# Mutating a nanobody against a 3H domain-containing protein

The target was a 3H domain-containing protein from Bacillota, and the sequence used may represent a single domain of it. The site combined strands, helices and the loops beside them, offering both hydrophobic side chains and backbone groups available for hydrogen bonding.

Target sequence: MSMSAAQARRQAVAQALEEAVEPVSAAALAERFSVSRQIIVGDVALLRAGGTDILATPRGYLLGGRGGGVERTVACVHAPEEMERELNAIVDAGGEVVDVIVEHPVYGQLTGLLGVRSRYDVAEFVRRVEEHGARPLSALTGGIHLHTVRCPDEKTFRRVRKSLEAENFLLNM

Starting nanobody: QLQLVESGGGLVQAGGSMRLSCAASRNFNPSLMGWHRQAPGKQRELVAKIEGDNTNYADSVKGRFTISRDNTKNTVYLQMNSLKVEDTAVYYCAAIFLELGSFYWGQGTQVTVSS

Co-folded model of the target and the binder:
């Protein structure tokens, strides 16, 4: 099945916004695609309804997620009871904690999913573990572990590292 | 909620054999299971793991211990042969849930190997 001309235009609008480094006005998109400004406004509305993160600013449209998010691995060390403080230091600085990675002499490398983005997520994870009598994976290795941290940009990741360093959680090698 | 219960420990002479069992209180599907032990004054160490059909052992027990699973009963076993005094420890089973970033310990069962 082929896309309609309107669907093809909407994808091209999304692509143009993805490539842009500054906001793009509805008027500029209308000129570029040889349609009315009303049609561009409709296209953006349909893209937003479909889940595309488009910001409308006084100067035009811009992707909210930008296209340059970063994933980085940090090595951490702390006592098991300090895990909540560690996770909060990351999320308060704007990072998402994707996982925990431990290296065990016999189990090998274990990667556990976390997916925490806020103090609320961290508290929920701690509550679920405590209510079921479970332990976090980092307890298997005495506190040395890795996290994959997802951030919107490199500046945010540097803030995450600074926060972990200030709390003495960062294993600097 | 979920409990892991070890059984089968006790006193045994060096050179003897013993079989430990670890049963879950409910049906569950951990990513992998292991047997750990903790001798007095030492840190807890993993001695055997099972993940699907894959098994692995610590060097100190390889060839003497066998981990196995009864798929129908949510039970994991540790067969211990040619026991040594150095095998004296509390033995714990562990169930690891990677999708939850967590694991469970059992309460432990004492194994004492006398000379």
């Amino acid at each position: 099945m082929s896309m309609s001309a309107a669907q093809a235009r909407r994808q091209a609008v999304a692509q143009a916004l993805e490539e842009a480094v500054e906001p793009v006005s509805a008027a500029a998109l209308a000129e570029r695609f040889s349609v009315s400004r009303q049609i561009i406004v409709g296209d953006v509305a349909l893209l937003r309804a479909g889940g595309t993160d488009i910001l409308a600013t006084p100067r035009g449209y811009l992707l909210g997620g930008r296209g340059g998010g970063v994933e980085r691995t940090v090595a951490c060390v702390h006592a098991p009871e300090e895990m909540e403080r560690e996770l909060n230091a990351i999320v308060d600085a704007g990072g998402e904690v994707v996982d925990v990675i431990v290296e065990h002499p016999v189990y090998g490398q274990l990667t556990g999913l976390l997916g925490v983005r806020s103090r609320y997520d961290v508290a929920e994870f701690v509550r679920r573990v405590e209510e079921h009598g479970a332990r976090p994976l980092s307890a298997l290795t005495g506190g040395i572990h890795l996290h994959t941290v997802r951030c919107p940009d490199e500046k945010t990741f540097r803030r995450v590292r600074k926060s972990l360093e200030a709390e003495n959680f960062l294993l600097n090698m | 909620q979920l409990q892991l219960v070890e059984s089968g420990g006790g006193l045994v002479q060096a050179g003897g054999s013993m079989r430990l069992s670890c049963a879950a209180s409910r049906n569950f599907n951990p990513s992998l299971m292991g047997w750990h032990r903790q001798a007095p004054g030492k840190q807890r160490e993993l001695v055997a793991k099972i993940e699907g059909d894959n098994t692995n052992y610590a060097d100190s027990v390889k060839g003497r211990f066998t981990i196995s699973r009864d798929n129908t009963k949510n039970t994991v076993y540790l067969q211990m042969n040619s026991l040594k005094v150095e095998d004296t420890a509390v033995y714990y089973c562990a169930a690891i849930f990677l999708e939850l970033g967590s694991f469970y310990w059992g309460q432990g069962t004492q194994v004492t190997v006398s000379s």

Every structure here, and every gain, loss or lack of effect, was computed rather than measured. Residues are numbered sequentially along each chain, not by an antibody scheme. Each variant was made from the best design so far, called the parent.

In the starting model, binder Leu32, His36, Leu46, Lys49 and Ile96 surrounded target Tyr107. The binder's CDR3 formed backbone hydrogen bonds from Leu98, Gly101 and Phe103 to target Leu113, Leu137 and Arg135, respectively.

## Met33→Phe, Ile96→Phe, Leu98→Ile and Gly101→Phe

The variant with Met33→Phe in CDR1 and Ile96→Phe, Leu98→Ile and Gly101→Phe in CDR3 ranked far worse than the parent. Binder Ile96 had rested against target Tyr107, which Met33 only grazed, while Leu98 and Gly101 had paired with the target backbone. The variant could not be placed reliably. Three new rings may have crowded the interface, but no single mutation can be blamed.

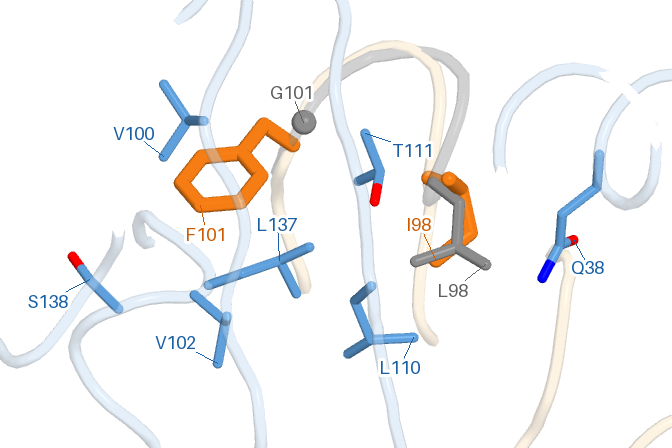
Gly101→Phe and Leu98→Ile, with old side chains in gray, new ones in orange, and target residues including Leu110, Thr111 and Leu137 in blue. Dashes in these pictures mark polar contacts in a single prediction; a bond that most other predictions lack is treated as absent in the text.

## Lys49→Glu and Ala58→Val

With Lys49→Glu and Ala58→Val in CDR2, the design scored level with the parent, which was retained. Binder Glu49 lost the lysine's hydrogen bond to the backbone of target Tyr107 but still lay against that residue. Binder Val58, like the alanine, only brushed target Val106. Neither the hydrogen bond nor the positive charge therefore seemed essential.

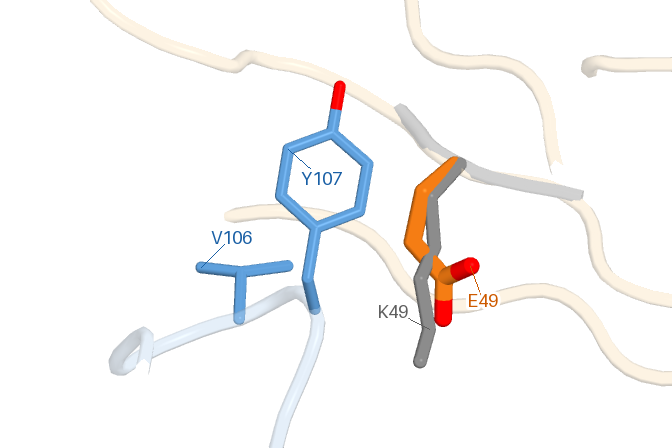
Lys49→Glu beside target Val106 and Tyr107, with the old binder superimposed on the new pose.

## Phe103→Ala and Tyr104→Glu

The modelled interaction got much weaker with Phe103→Ala and Tyr104→Glu in CDR3. Binder Phe103 had nestled among target Arg135, Pro136, Leu137, Ala139 and Leu140, and binder Tyr104 had covered target His132, Gly133 and Ala134. No dependable pose emerged, plausibly because a methyl group and a carboxylate could not replace those broad aromatic surfaces.

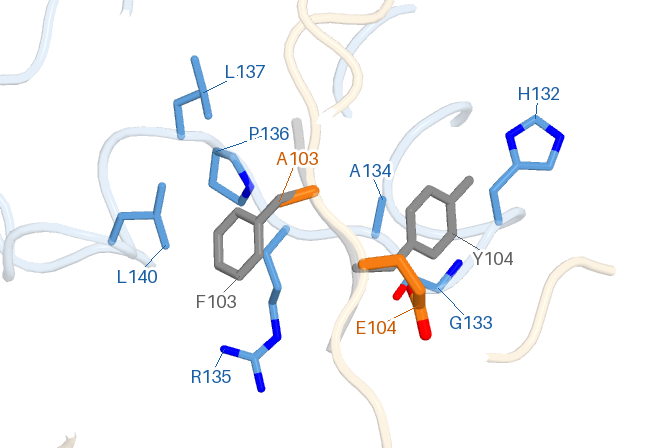
Phe103→Ala and Tyr104→Glu overlaid on the parent's pose, with target His132 through Leu137 and Leu140.

## Asn29→Asp, Ser31→Thr, Leu98→Ser and Gly101→Leu

Combining Asn29→Asp, Ser31→Thr, Leu98→Ser and Gly101→Leu gave a variant that scored far below the parent. Its placement was uncertain. The two CDR1 residues had made no lasting target contact, so the CDR3 mutations were the likelier cause. Serine removed the hydrophobic side chain that had met target Leu110 and Thr111, and leucine added bulk where the binder backbone approached target Leu137.

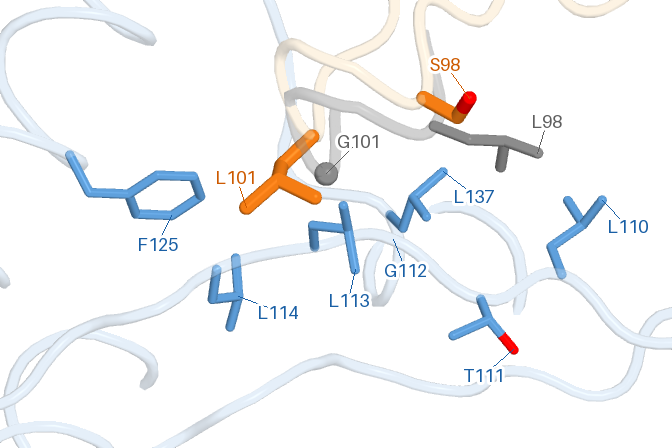
Gly101→Leu and Leu98→Ser overlaid on the parent's pose, with target Leu110 through Leu114, Phe125 and Leu137.

## Lys49→Tyr

The single CDR2 mutation Lys49→Tyr ranked better, and this variant became the parent. Tyrosine gave up the hydrogen bond to the backbone of target Tyr107 but lay against both Val106 and Tyr107. Binder Leu32 also gained contact with target Leu110. Since glutamate here had made little difference, the benefit probably came from fitting a ring against this hydrophobic loop more than from removing the positive charge.

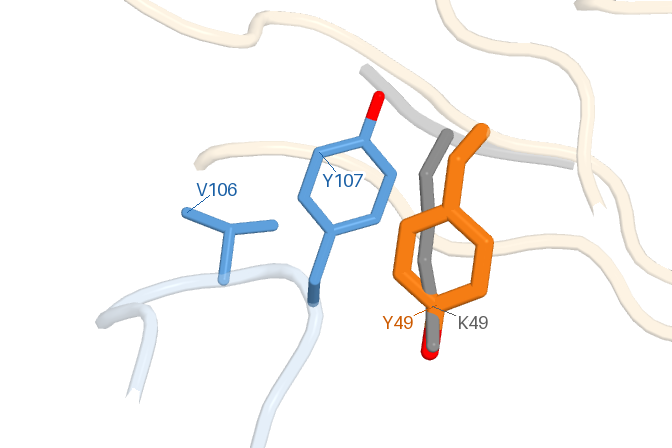
Lys49→Tyr beside target Val106 and Tyr107.

## Ser102→Asn

Ser102→Asn in CDR3 was expected neither to help nor to hurt, and was not kept. The serine had only skimmed target Val129 and the stretch from Ala134 to Leu137. Asparagine settled against target Ala134, but a small contact from a polar amide apparently added little.

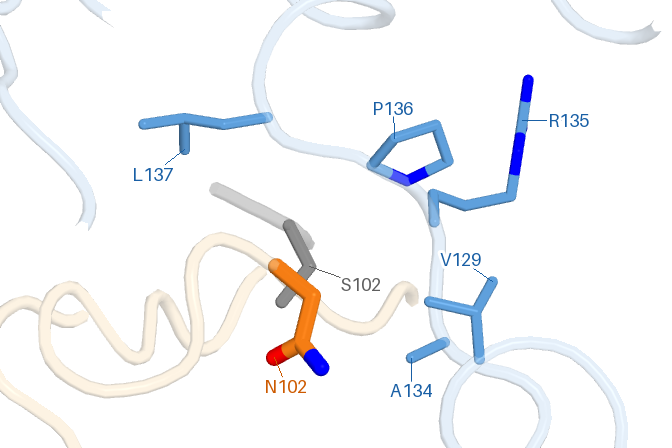
Ser102→Asn with target Val129 and Ala134 through Leu137.

## Ser31→Thr, Tyr49→Lys, Glu51→Lys and Gly101→Leu

Together, Ser31→Thr, Tyr49→Lys, Glu51→Lys and Gly101→Leu ranked far worse than the parent. Binder Ser31 and Glu51 had not consistently touched the target, and the variant had no trustworthy pose. Restoring Lys49 undid the earlier gain, but the starting design had been placed well with that lysine. Leu101, shared with another poorly ranked variant, was thus a reasonable suspect, although the charge reversal at 51 could have contributed.

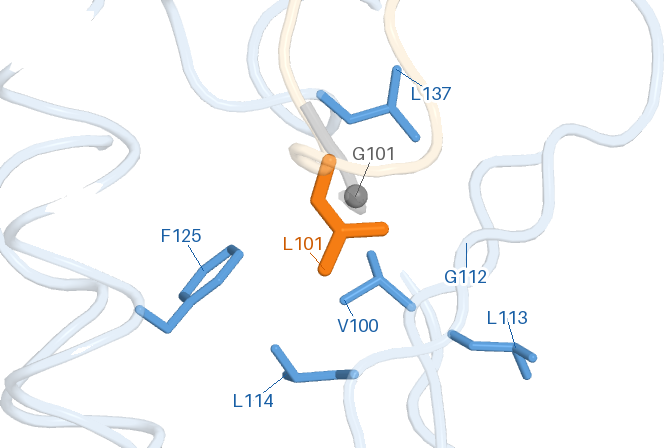
Gly101→Leu with target residues including Gly112, Leu114, Phe125 and Leu137.

## Leu98→His, Glu99→Val, Phe103→Gln and Tyr104→Ser

The CDR3 mutations Leu98→His, Glu99→Val, Phe103→Gln and Tyr104→Ser were jointly expected to hurt badly. Binder Glu99 had been peripheral, but Leu98 had contacted target Leu110, and the two aromatics had covered much of the target from Gly133 to Leu140. Making all three more polar probably stripped away too much packing, though the new complex was too uncertain to show it.

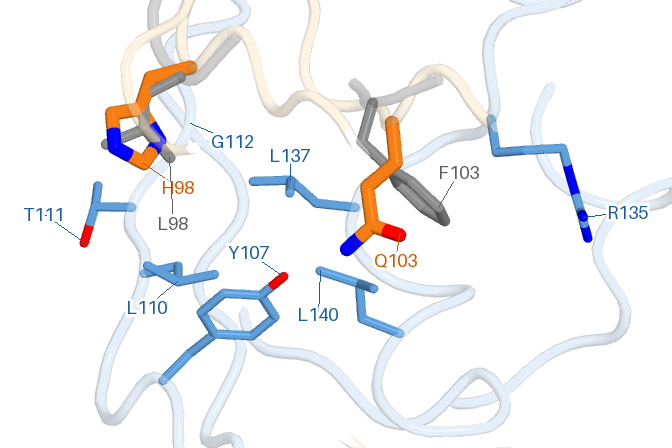
Phe103→Gln and Leu98→His overlaid on the parent's pose, with target residues including Leu110, Arg135, Leu137 and Leu140.

## Leu32→Ile, Glu99→Met, Gly101→Trp and Tyr104→Ala

A variant carrying Leu32→Ile, Glu99→Met, Gly101→Trp and Tyr104→Ala scored far below the parent. Binder Leu32 had bridged target Tyr107 and Leu110, and binder Tyr104 had lain over target Gly133 and Ala134. No convincing arrangement was found. Tryptophan may have been too large for the glycine's place, but losing the tyrosine ring or reshaping residue 32 could also have mattered.

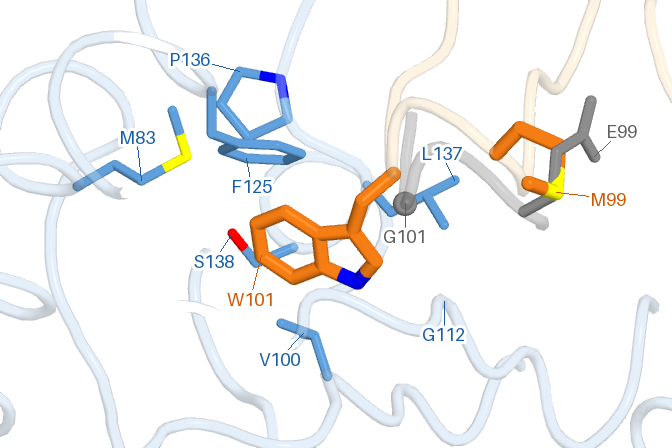
Gly101→Trp and Glu99→Met with target residues including Val100, Gly112, Phe125 and Leu137.

## Leu98→Tyr and Ser102→Gly

Leu98→Tyr with Ser102→Gly made the modelled interaction much weaker. Binder Leu98 had sat against target Leu110 while bonding to the backbone of Leu113, whereas binder Ser102 had made only glancing contacts. The variant's own contacts could not be established. The larger ring may have disturbed the backbone pairing, or glycine may have loosened CDR3.

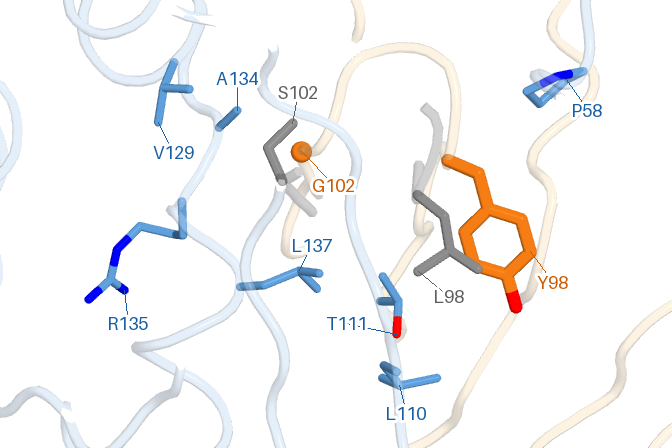
Leu98→Tyr and Ser102→Gly overlaid on the parent's pose, with target residues including Leu110, Thr111, Val129 and Ala134.

## Gly34→Arg and Leu98→Ile

The design ranked far worse with Gly34→Arg in CDR1 and Leu98→Ile in CDR3. Binder Gly34 had been just within reach of target Tyr107, where a long, charged arginine might not fit. Isoleucine branches nearer the backbone than leucine and could have strained the pairing with target Leu113. Without a reliable pose, both explanations stayed open.

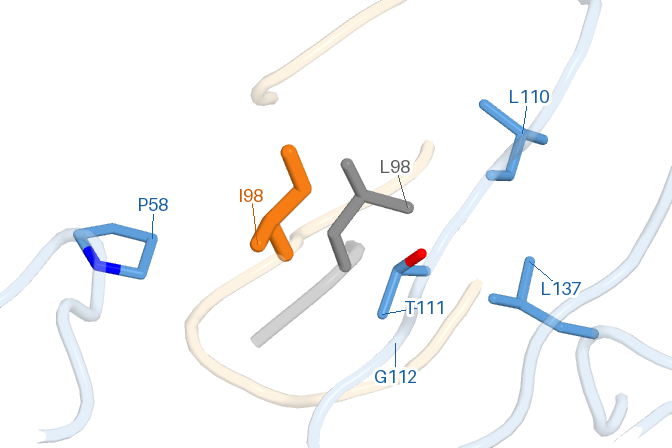
Leu98→Ile overlaid on the parent's pose, with target residues including Leu110, Thr111, Gly112 and Leu137.

## Phe103→Ser

On its own, Phe103→Ser scored below the parent. Serine preserved the backbone hydrogen bond to target Arg135 but lost the ring's packing against Arg135, Pro136, Leu137, Ala139 and Leu140. Binder Tyr104 picked up target His132, which did not compensate. This variant isolated the side chain's contribution and suggested that backbone pairing supplied only part of the position's value.

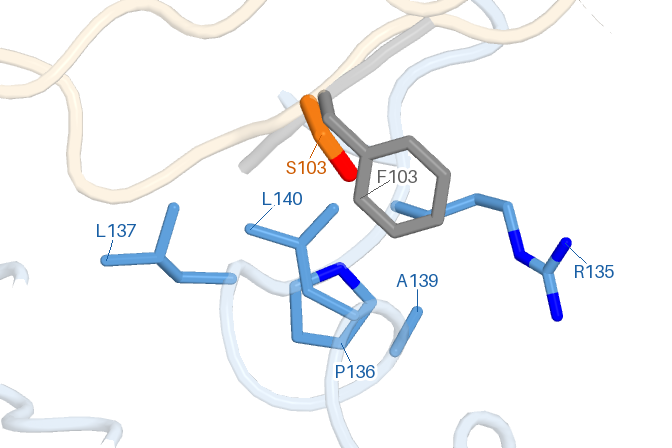
Phe103→Ser with target Arg135, Pro136, Leu137, Ala139 and Leu140.

## Ser102→Phe

Ser102→Phe left the ranking essentially unchanged, so the parent stayed. The ring rested on target Val129 and Ala134, which serine had scarcely reached. As with asparagine, extra contact on this part of the target brought no clear predicted benefit, although the position evidently had room for a large residue.

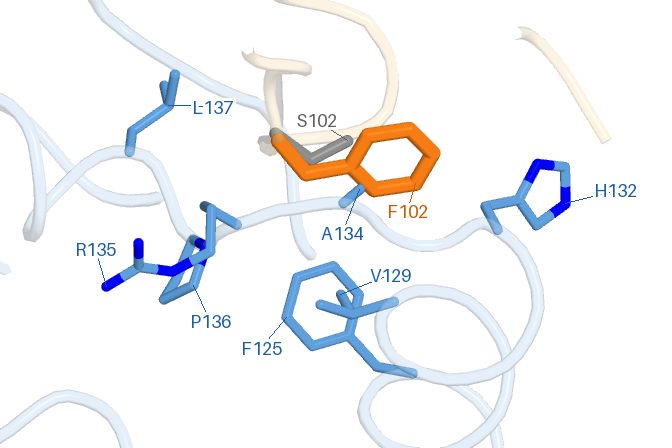
Ser102→Phe with target residues including Phe125, Val129, His132 and Ala134.

## Asn56→Asp and Gly101→Ala

The modelled interaction got stronger with Asn56→Asp in CDR2 and Gly101→Ala in CDR3, and both were carried forward. Alanine kept the backbone hydrogen bond to target Leu137 and added packing against Gly112, Leu114 and Phe125. Binder Leu98 also gained contact with target Leu137.

Binder residue 56 had no persistent contact in either this parent or the variant, making alanine the likelier contributor, though it was not tested alone. A small hollow that accepts a methyl group would also fit the poor outcomes of variants with leucine, phenylalanine or tryptophan here.

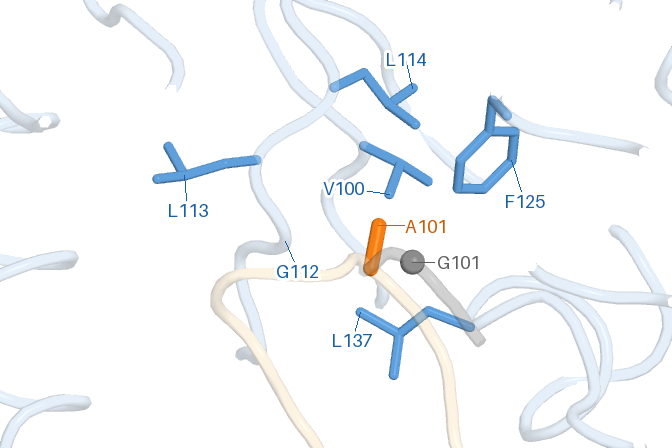
Gly101→Ala with target residues including Gly112, Leu114, Phe125 and Leu137.

## Asn54→Ser, Tyr57→Ala, Glu99→Asp and Ser102→Ile

The variant with Asn54→Ser, Tyr57→Ala, Glu99→Asp and Ser102→Ile scored above the parent and replaced it. Binder Ile102 leaned on Arg128 in a target helix, and binder Leu100 gained both packing and a backbone hydrogen bond to that arginine. Meanwhile, binder Leu98 lost its contact with target Leu110.

In CDR2, residue 54 still made no stable contact, and Ala57 lost the tyrosine's faint touch on target Val106. Binder Asp99 only brushed target Leu113. Engaging target Arg128, which neither asparagine nor phenylalanine at 102 had done, could explain the gain, but the four mutations were not separated.

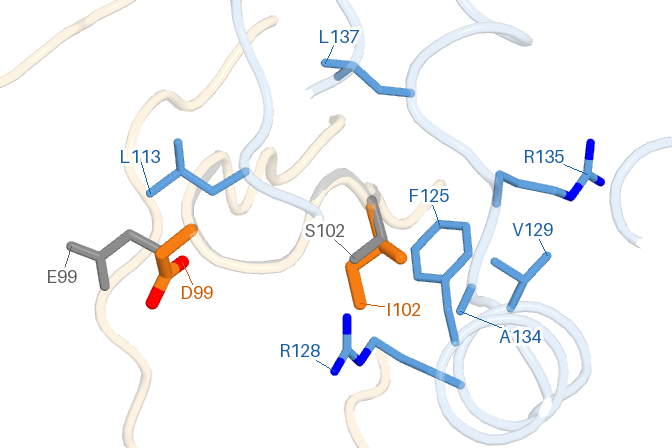
Ser102→Ile and Glu99→Asp with target residues including Leu113, Arg128, Val129 and Ala134.

## The resulting design

The best design overall carried Lys49→Tyr, Asn54→Ser, Asn56→Asp, Tyr57→Ala, Glu99→Asp, Gly101→Ala and Ser102→Ile. It ranked far better than the starting nanobody, and its interface was predicted with confidence.

Final sequence: QLQLVESGGGLVQAGGSMRLSCAASRNFNPSLMGWHRQAPGKQRELVAYIEGDSTDAADSVKGRFTISRDNTKNTVYLQMNSLKVEDTAVYYCAAIFLDLAIFYWGQGTQVTVSS

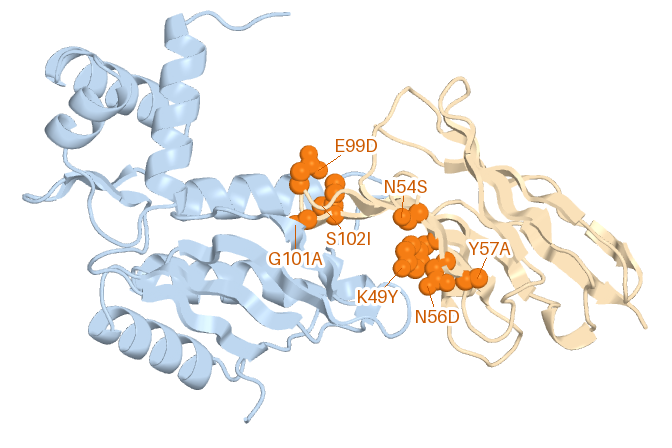
The whole final complex, with the target in pale blue, the binder in pale orange and side chains that differ from the start as orange spheres.

## What this target wants from a binder

The predictions favored a largely hydrophobic, aromatic cradle around target Val106 and Tyr107, built from binder Leu32, His36, Leu46, Tyr49 and Ile96, with His36 hydrogen-bonding to the target tyrosine. Tyrosine at 49 was the one improvement isolated by a single mutation.

They also favored a CDR3 whose backbone paired with target Leu113, Leu137 and Arg135 through binder positions 98, 101 and 103. The preferred side chains were leucine at 98, a small alanine at 101 and an aromatic phenylalanine at 103, with Tyr104 alongside. Binder position 102 was more tolerant, and isoleucine there accompanied new contacts with target Arg128.

The predictions argued most directly against losing the ring at binder position 103. Bulky residues at 101, arginine at 34, and replacements of Leu98 or Tyr104 also looked worth avoiding, although each appeared only alongside other mutations.